Designing a minibinder against a bacterial DUF2284 domain-containing protein

The site on this bacterial DUF2284 domain-containing protein posed a problem of mixed chemistry: aliphatic and aromatic side chains lay among charged residues and exposed backbone groups. A binder had to cover the nonpolar surface without leaving buried polar groups unpaired. All structures here were computed, and the outcomes came from predictions rather than affinity measurements.

Target sequence: MIDDKNALSLFEEMRKVATKEKALVEVINPSDIEVRESVRLKCLIPLCEYYGVCRLCPPHLPPLSEIRAALRFYHVGVLVALKFPLSEVDLEKFHHDFSYELKLLDLVHRLENIAQSAGCREAIGLVVGGCKLCPTCAPPDEPCLHPYKARPSPEGLGIDIMGLALKSGLIVQWPPKESVVLIGLILF

Starting binder, 64 residues: GIVEKLRRLVREYPSLPEEIREFNLEVLDEYEAEYGPDDPGILYELTRRLKEKHPLYYYFSQRQ

Folding the sequences together gives this model.
């Protein structure tokens, strides 16, 4: 278990890395995380093309009771907010342009590694959307080809990431006006 | 049925924008009146109507 002084030092290191990528980070208490079946609405309405296809998306994920139990092992959370100007987004192409999600994944992966290197061996990142690391996801009964980098979304796990962001004071406008904000989470 | 399950999720998701919540509930009510409570076509109809009437939500909901 990481003590408060070591957690602050670790967060400061994460903040420096995130700032270089023009991302914002905020510390959260994992006990503020709400896990709700209703959050999985984001996978159904509109219907997501990864639903039932990606191993890291519903229905292939554990029951919410197991997810709630797992969250109790974590003592620190860090929200990661990555912004993109709305003017850079072509709505039709954006549906198939995953460069933004991959940028968030790379950043979250780096922050997860920072926590792991500091001794938080169970540190885990959560990212946005279905997994884009393979052209076609391996069947759930076969090994993942990228087990150390592939990560689920908070919403797939029933985590209300938007509610958590608002509680932490991150300003996220919906619908977007000038920027799109992608929000990831690291737990340690 | 599926319509009532979806209605529950729409009502219970705290962070859903209210404009979108109201829209989804209206479509669910209209669809149920026309096709009954168990027709899985509702998922495709909601998706189609969201793309038409709330394109920013349609394109960004799974990315924000």
């Amino acid at each position: 278990m990481i003590d408060d002084k070591n957690a602050l030092s670790l967060f400061e290191e994460m903040r420096k890395v995130a700032t270089k990528e023009k991302a914002l980070v905020e510390v959260i208490n994992p006990s503020d995380i709400e896990v709700r079946e209703s959050v999985r609405l984001k996978c159904l309405i509109p219907l997501c093309e990864y639903y039932g296809v990606c191993r890291l998306c519903p229905p292939h994920l554990p029951p919410l009771s197991e997810i709630r139990a797992a969250l109790r092992f974590y003592h620190v959370g860090v929200l990661v907010a990555l912004k993109f100007p709305l003017s850079e987004v072509d709505l039709e192409k954006f549906h198939h342009d995953f460069s933004y999600e991959l940028k968030l994944l790379d950043l979250v992966h780096r922050l997860e590694n920072i926590a792991q290197s500091a001794g938080c061996r169970e540190a885990i990142g959560l990212v946005v959307g279905g997994c884009k690391l393979c052209p076609t996801c391996a069947p759930p009964d076969e090994p993942c080809l990228h087990p150390y980098k592939a990560r689920p979304s908070p919403e797939g796990l029933g985590i209300d990431i938007m509610g958590l962001a608002l509680k932490s004071g991150l300003i996220v406008q919906w619908p977007p006006k000038e920027s799109v904000v992608l929000i990831g989470l690291i737990l340690f | 049925g599926i319509v009532e399950k979806l209605r529950r999720l729409v009502r219970e998701y705290p962070s859903l924008p209210e404009e979108i919540r109201e829209f989804n509930l209206e479509v669910l009510d209209e669809y149920e009146a026309e096709y009954g409570p168990d027709d899985p076509g509702i998922l495709y109809e909601l998706t189609r109507r969201l793309k038409e009437k709330h394109p920013l939500y349609y394109y960004f909901s799974q990315r924000q």

In the starting model, binder helix 1 lay against target Glu37, Ser38 and Leu41, and helix 3 covered target Leu44 to Leu47. Helix 4 and the tail reached toward target Phe94 and Trp174. Each variant was compared with the parent sequence, the best design up to that point. All mutations were in the binder.

(1) E12D was predicted to be neutral, and the parent sequence stayed. At this helix 1 position, both residues hydrogen-bonded to target Ser38 through their own backbone, which probably explains why shortening the side chain mattered little.

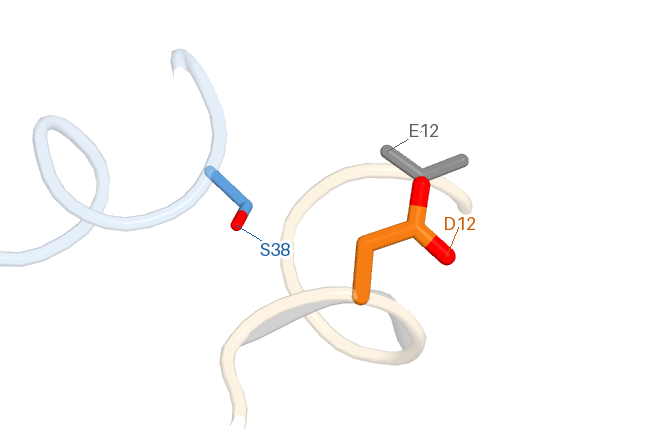
E12D beside target Ser38, with the old side chain in gray, the new one in orange and target residues in blue. Each close-up shows one of several predicted models, with close polar atoms joined by dashes; only those that persist from model to model count as bonds in the text.

(2) L9H ranked lower and was dropped. Leu9, in helix 1, had packed against target Glu37, Ser38 and Leu41. Histidine kept only the last two, and binder Val10 and Tyr13 also lost touch with Leu41. A polar ring may have fitted poorly into the nonpolar cluster around that leucine.

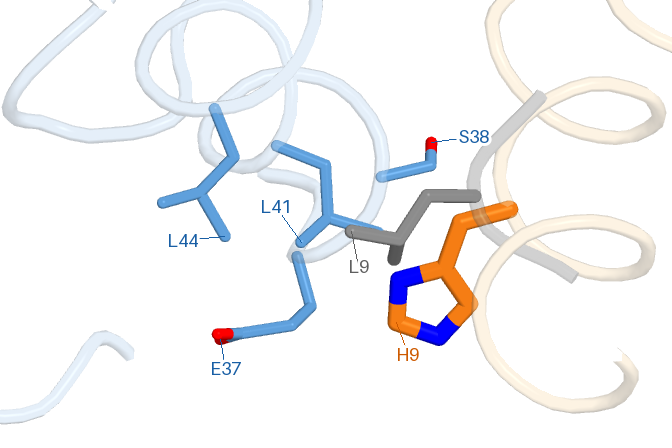
L9H with target Glu37, Ser38, Leu41 and Leu44.

(3) Y44E+K53N+L56E ranked higher and became the parent sequence. In helix 3, position 44 gave up its packing on target Leu47, while position 53 had no stable contact before or after. In helix 4, position 56 moved from target Leu91 to Pro175. These contacts did not explain the gain, and no single mutation could be credited.

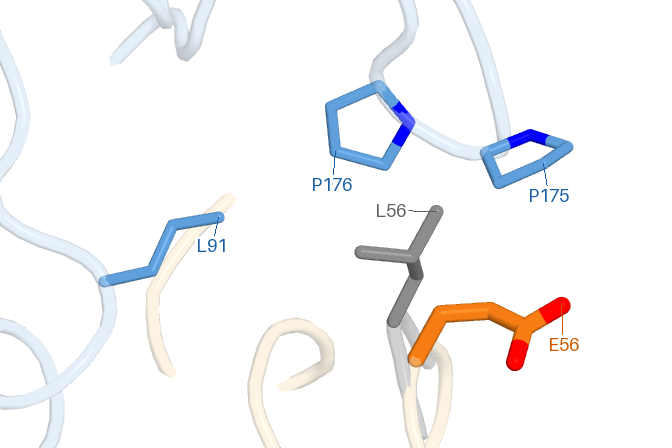
L56E with target Leu91, Pro175 and Pro176.

(4) R63M was predicted to be neutral and was not kept. In the tail, Arg63 had formed a salt bridge with target Glu101, hydrogen-bonded to the backbone of Phe94 and Asp97, and packed on Phe94 and Phe98. Methionine lay against target Phe94, His95, Glu101 and Leu182, with a backbone hydrogen bond to Gly129. Its new contacts plausibly offset the lost polar ones.

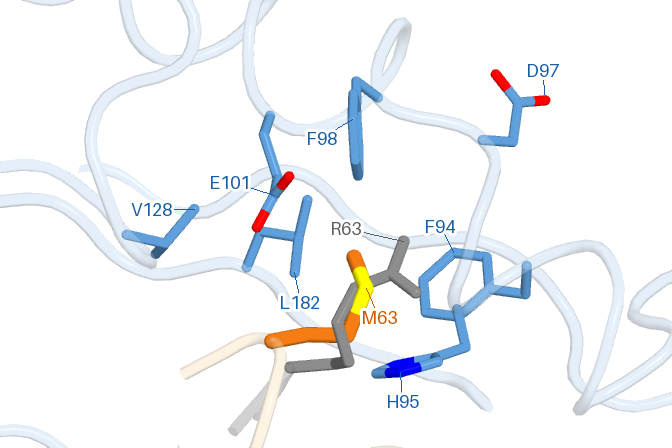
R63M among target Phe94, His95, Asp97, Phe98, Glu101, Val128 and Leu182.

(5) Y57L was predicted to be deleterious, leaving the parent sequence in place. Tyr57, in helix 4, had touched target Pro46 and Trp174, whereas leucine touched Trp174 and Pro175. Aromatic rings pack well against proline and tryptophan, and leucine may have surrendered that fit without offering a polar interaction in exchange.

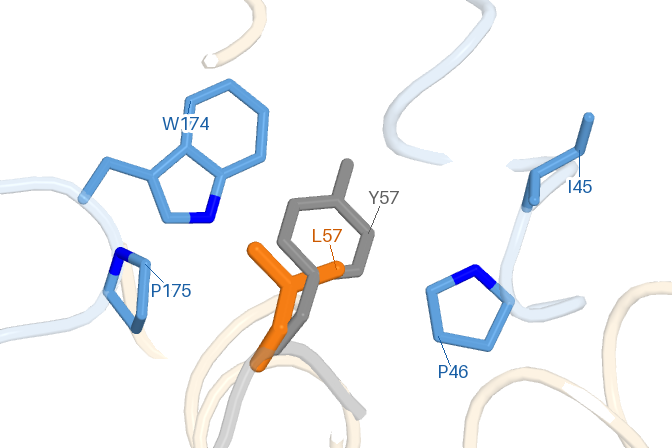
Y57L near target Ile45, Pro46, Trp174 and Pro175.

(6) Q62H ranked higher and was carried forward. Like glutamine, histidine at this tail position hydrogen-bonded to the backbone of target Lys42 and Pro46 and packed on Cys48. It also packed against Pro46, suggesting that a flat, polar ring could cover more surface while still satisfying the backbone groups.

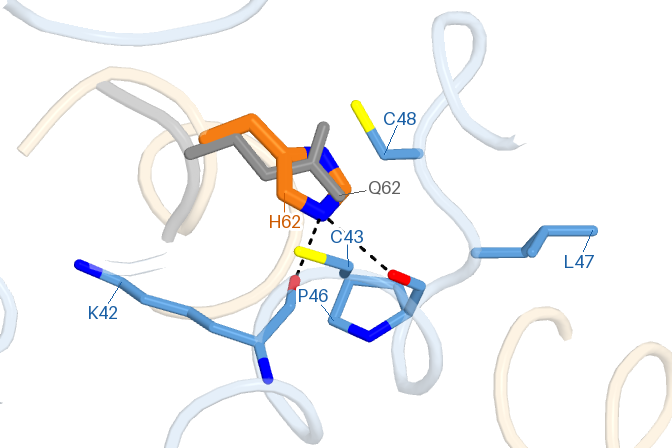
Q62H beside target Lys42, Cys43, Pro46, Leu47 and Cys48.

(7) Y13H+S61V+Q64W ranked lower and was set aside. His13, in the loop after helix 1, kept tyrosine's contacts with target Ser38, Val39 and Leu41. Val61, in helix 4, added contacts with target Lys42. The terminal Trp64 packed on target Met162 and Trp174, among others, but lacked glutamine's hydrogen bonds to the backbone of Gln173 and Val181. Losing those bonds was a possible cause, though the mutations were not separated.

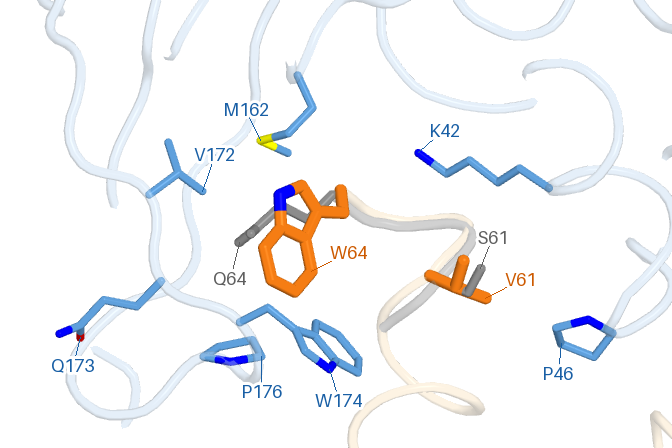
Q64W and S61V with target Lys42, Pro46, Met162, Val172, Gln173, Trp174 and Pro176.

(8) H54Y left the ranking essentially unchanged and was not adopted. Neither residue at this loop position made a lasting contact with the target, so the larger ring apparently had nothing to engage.

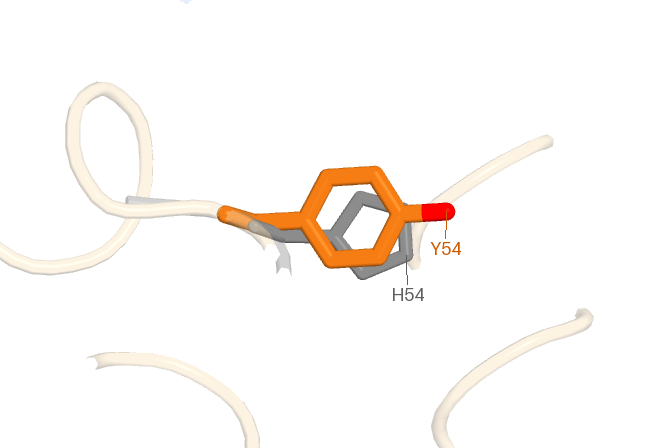
H54Y, with no target residue near enough to draw.

(9) R8K+V10A+L43V was predicted to be neutral, so the parent sequence stood. In helix 1, both Lys8 and the unmutated Lys5 lacked the parent's salt bridges to target Glu37, and Ala10 only grazed Leu41. Position 43, in helix 3, shifted from target Leu44 to Ile45 and Leu47. The lost contacts were either minor or offset by new ones.

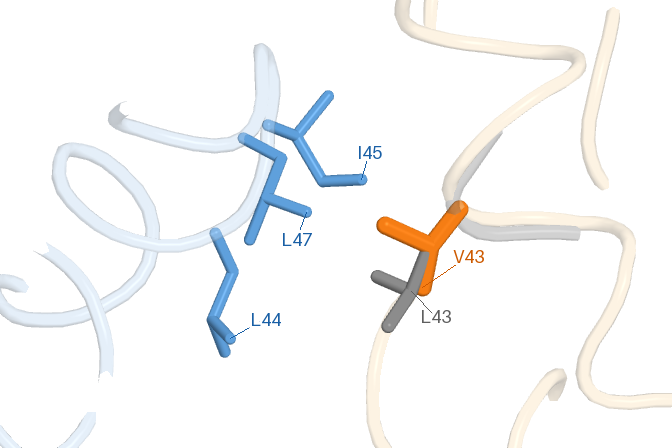
L43V near target Leu44, Ile45 and Leu47.

(10) N53K ranked about level with the parent sequence, which kept asparagine. Neither side chain engaged the target consistently. Because this reversed one mutation of variant 3, that earlier gain probably came from Y44E, L56E or both.

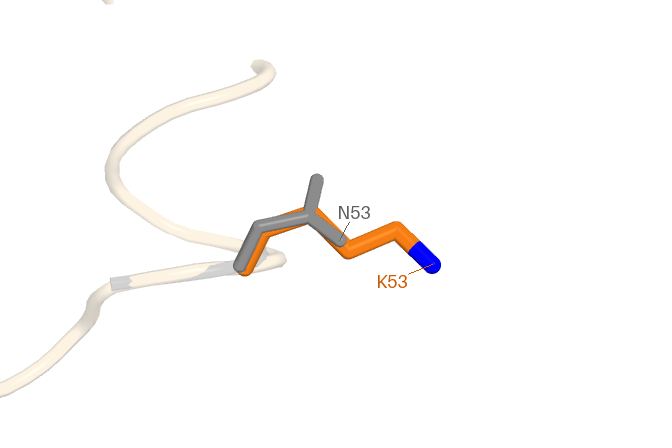
N53K, with no target residue within drawing range.

(11) Y57L, now in the parent sequence containing His62, again ranked lower and was discarded. Tyrosine had spanned target Pro46, Trp174 and Pro175, and leucine reached only the last two. The repeat supported the idea that aliphatic packing alone was a poor substitute here.

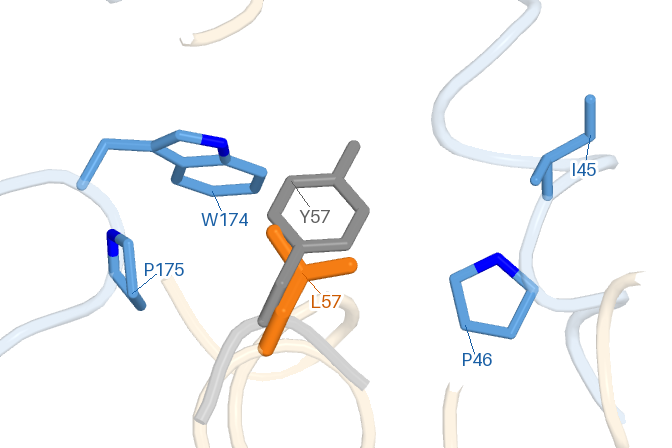
Y57L with target Ile45, Pro46, Trp174 and Pro175.

(12) L50K was predicted to be strongly deleterious and was rejected. Leu50, in helix 3, had rested on target Ile45 and Pro46. The lysine variant could not be placed reliably on the target, so its contacts were unknown. Putting a charge against this nonpolar patch was a likely cause, since burying one costs its interactions with water.

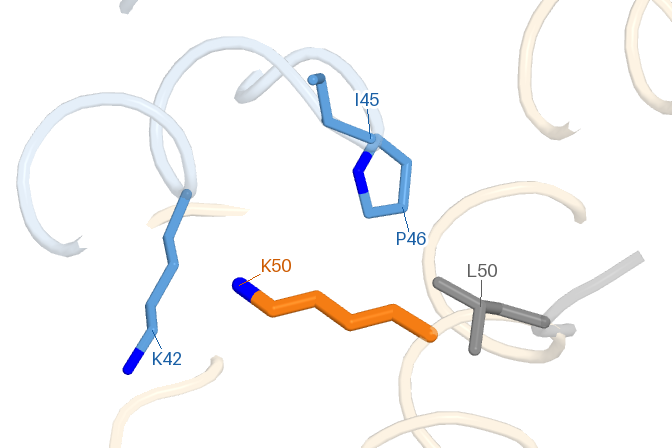
L50K near target Lys42, Ile45 and Pro46.

(13) R21L+L50F+R63H ranked far lower and went no further. Position 21, in helix 2, had no stable target contact with either residue, and Phe50 still covered target Ile45 and Pro46. His63 retained only packing on target Phe94, losing arginine's salt bridge and hydrogen bonds without the new contacts that methionine had found. That was the most visible loss, but crowding by Phe50 or an effect of Leu21 on the fold could not be excluded.

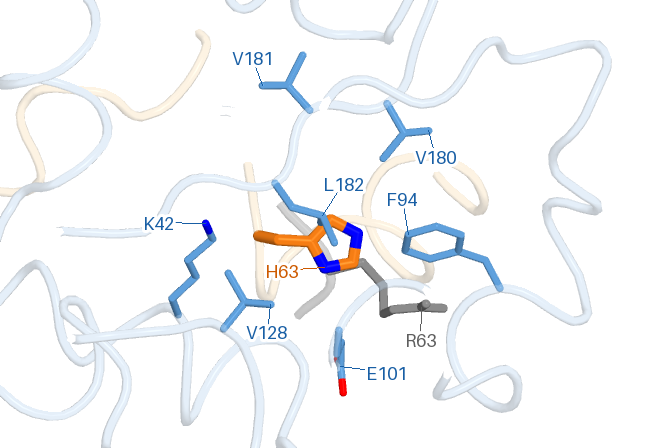
R63H with target Lys42, Phe94, Glu101, Val128, Val180, Val181 and Leu182.

(14) L6Y was predicted to be beneficial and became the new parent sequence. In helix 1, Leu6 had packed on target Ile45, while tyrosine packed on Leu41. Binder Leu43 picked up Ile45, and binder Tyr13 gained a contact with target Lys42. The larger ring may have improved coverage of this hydrophobic stretch as its neighbors adjusted.

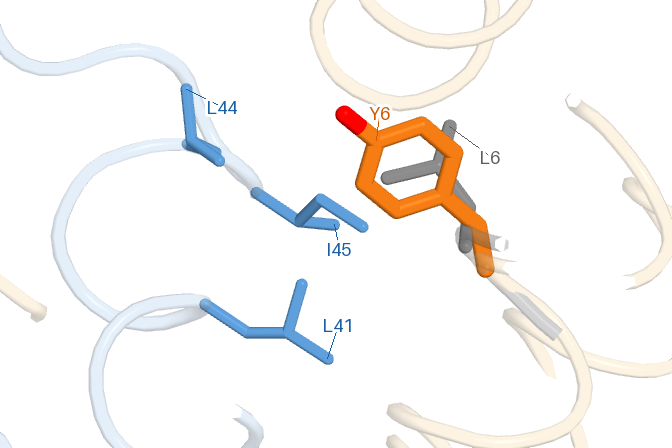
L6Y beside target Leu41, Leu44 and Ile45.

(15) Y57E was predicted to be neutral, and tyrosine was retained. Glutamate lost the packing on target Pro46 and Pro175 but stayed against Trp174 and hydrogen-bonded to it. Leucine had also lost Pro46 and had ranked lower, so this bond may have supplied compensation that leucine could not, although the parent sequences differed.

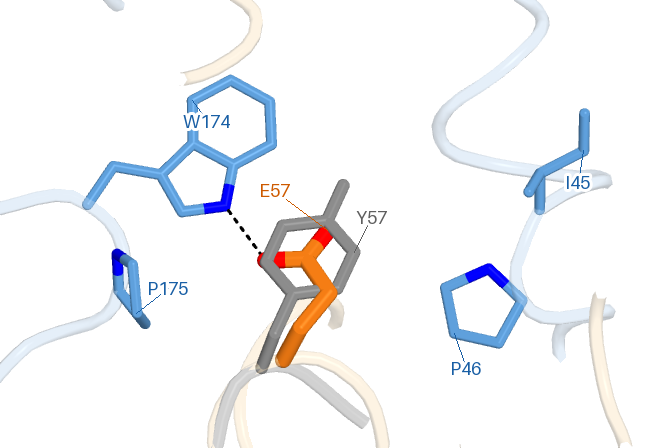
Y57E near target Ile45, Pro46, Trp174 and Pro175.

(16) L9H, this time alongside Tyr6, ranked far lower and was again dropped. Histidine touched target Glu37 and Leu41 but not Ser38. Binder Tyr13 once more lost Leu41, and binder Lys5 lost its salt bridge to Glu37. In both backgrounds, histidine appeared to disturb the packing around target Leu41.

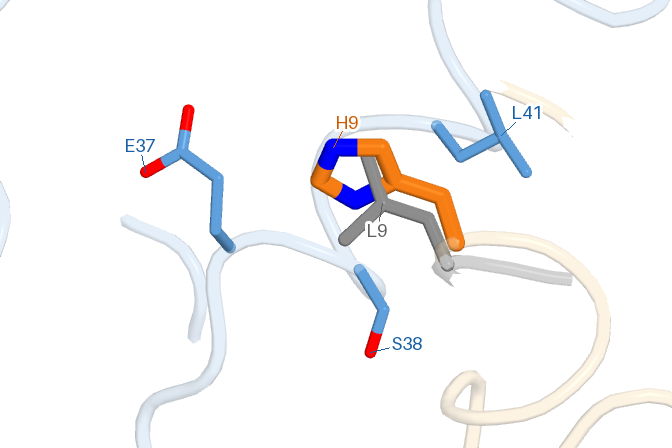
L9H with target Glu37, Ser38 and Leu41.

(17) K5E+S15G+T47S was predicted to be strongly deleterious and was not carried forward. In helix 1, Glu5 replaced a salt bridge to target Glu37 with a nearby like charge. Gly15, in the following loop, lost serine's hydrogen bonds to target Asp160 and the backbone of Gly163. In helix 3, Ser47 preserved threonine's packing on target Pro46 and its bond to the Leu47 backbone. The first two changes were the likelier causes, but neither was tested alone.

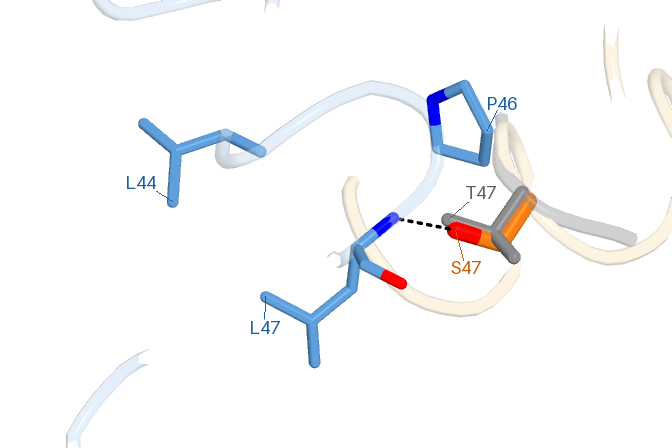
T47S beside target Leu44, Pro46 and Leu47.

(18) L16F ranked about the same as the parent sequence and was not kept. Leucine at this loop position had no persistent contact, whereas phenylalanine reached target Leu41 and Ile45. However, binder Glu12, Pro14 and Ser15 lost their contacts with target Ser38, Arg36 and Asp160, respectively. The added packing may have come at the expense of the loop's fit.

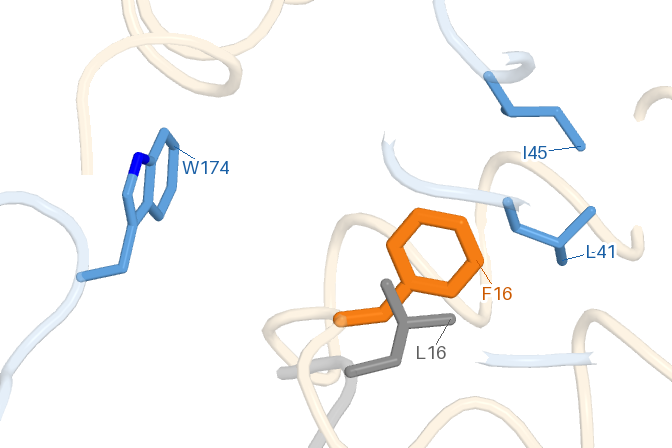
L16F with target Leu41, Ile45 and Trp174.

The best design was variant 14, carrying L6Y+Y44E+K53N+L56E+Q62H. It ranked far higher than the starting binder, and its interface was predicted with confidence.

Final sequence: GIVEKYRRLVREYPSLPEEIREFNLEVLDEYEAEYGPDDPGILEELTRRLKENHPEYYYFSHRQ

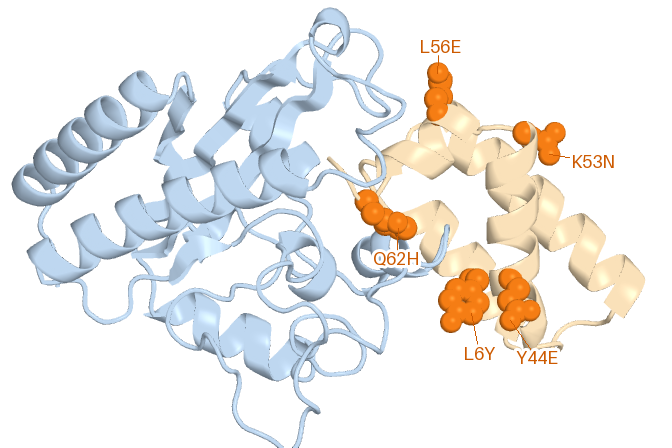
The final complex, with the target in pale blue, the binder in pale orange and the side chains that differ from the start as orange spheres.

The predictions favored hydrophobic cover for target Leu41, Ile45 and Pro46, supplied by binder Tyr6, Leu9 and Leu50. They also favored histidine at binder position 62, where it both packed and hydrogen-bonded to the target backbone. Against target Trp174, binder position 57 accepted tyrosine or a hydrogen-bonding glutamate. Near target Phe94 and Glu101, binder position 63 accepted either of two long side chains, arginine or methionine. The acidic pair Glu44 and Glu56 was favored only as part of a combined change, and the substitutions tried at binder positions 12, 16, 53 and 54 made little difference. Binder Phe60 packed among target Leu86, Phe94, Pro176 and Val180 but was never varied.

The clearest choices to avoid, according to the predictions, were histidine at binder position 9, lysine at 50 and leucine at 57. Weaker evidence from combined mutations argued against an acidic residue facing target Glu37, a histidine at binder position 63, and removal of the hydrogen bonds made by binder Ser15 and Gln64.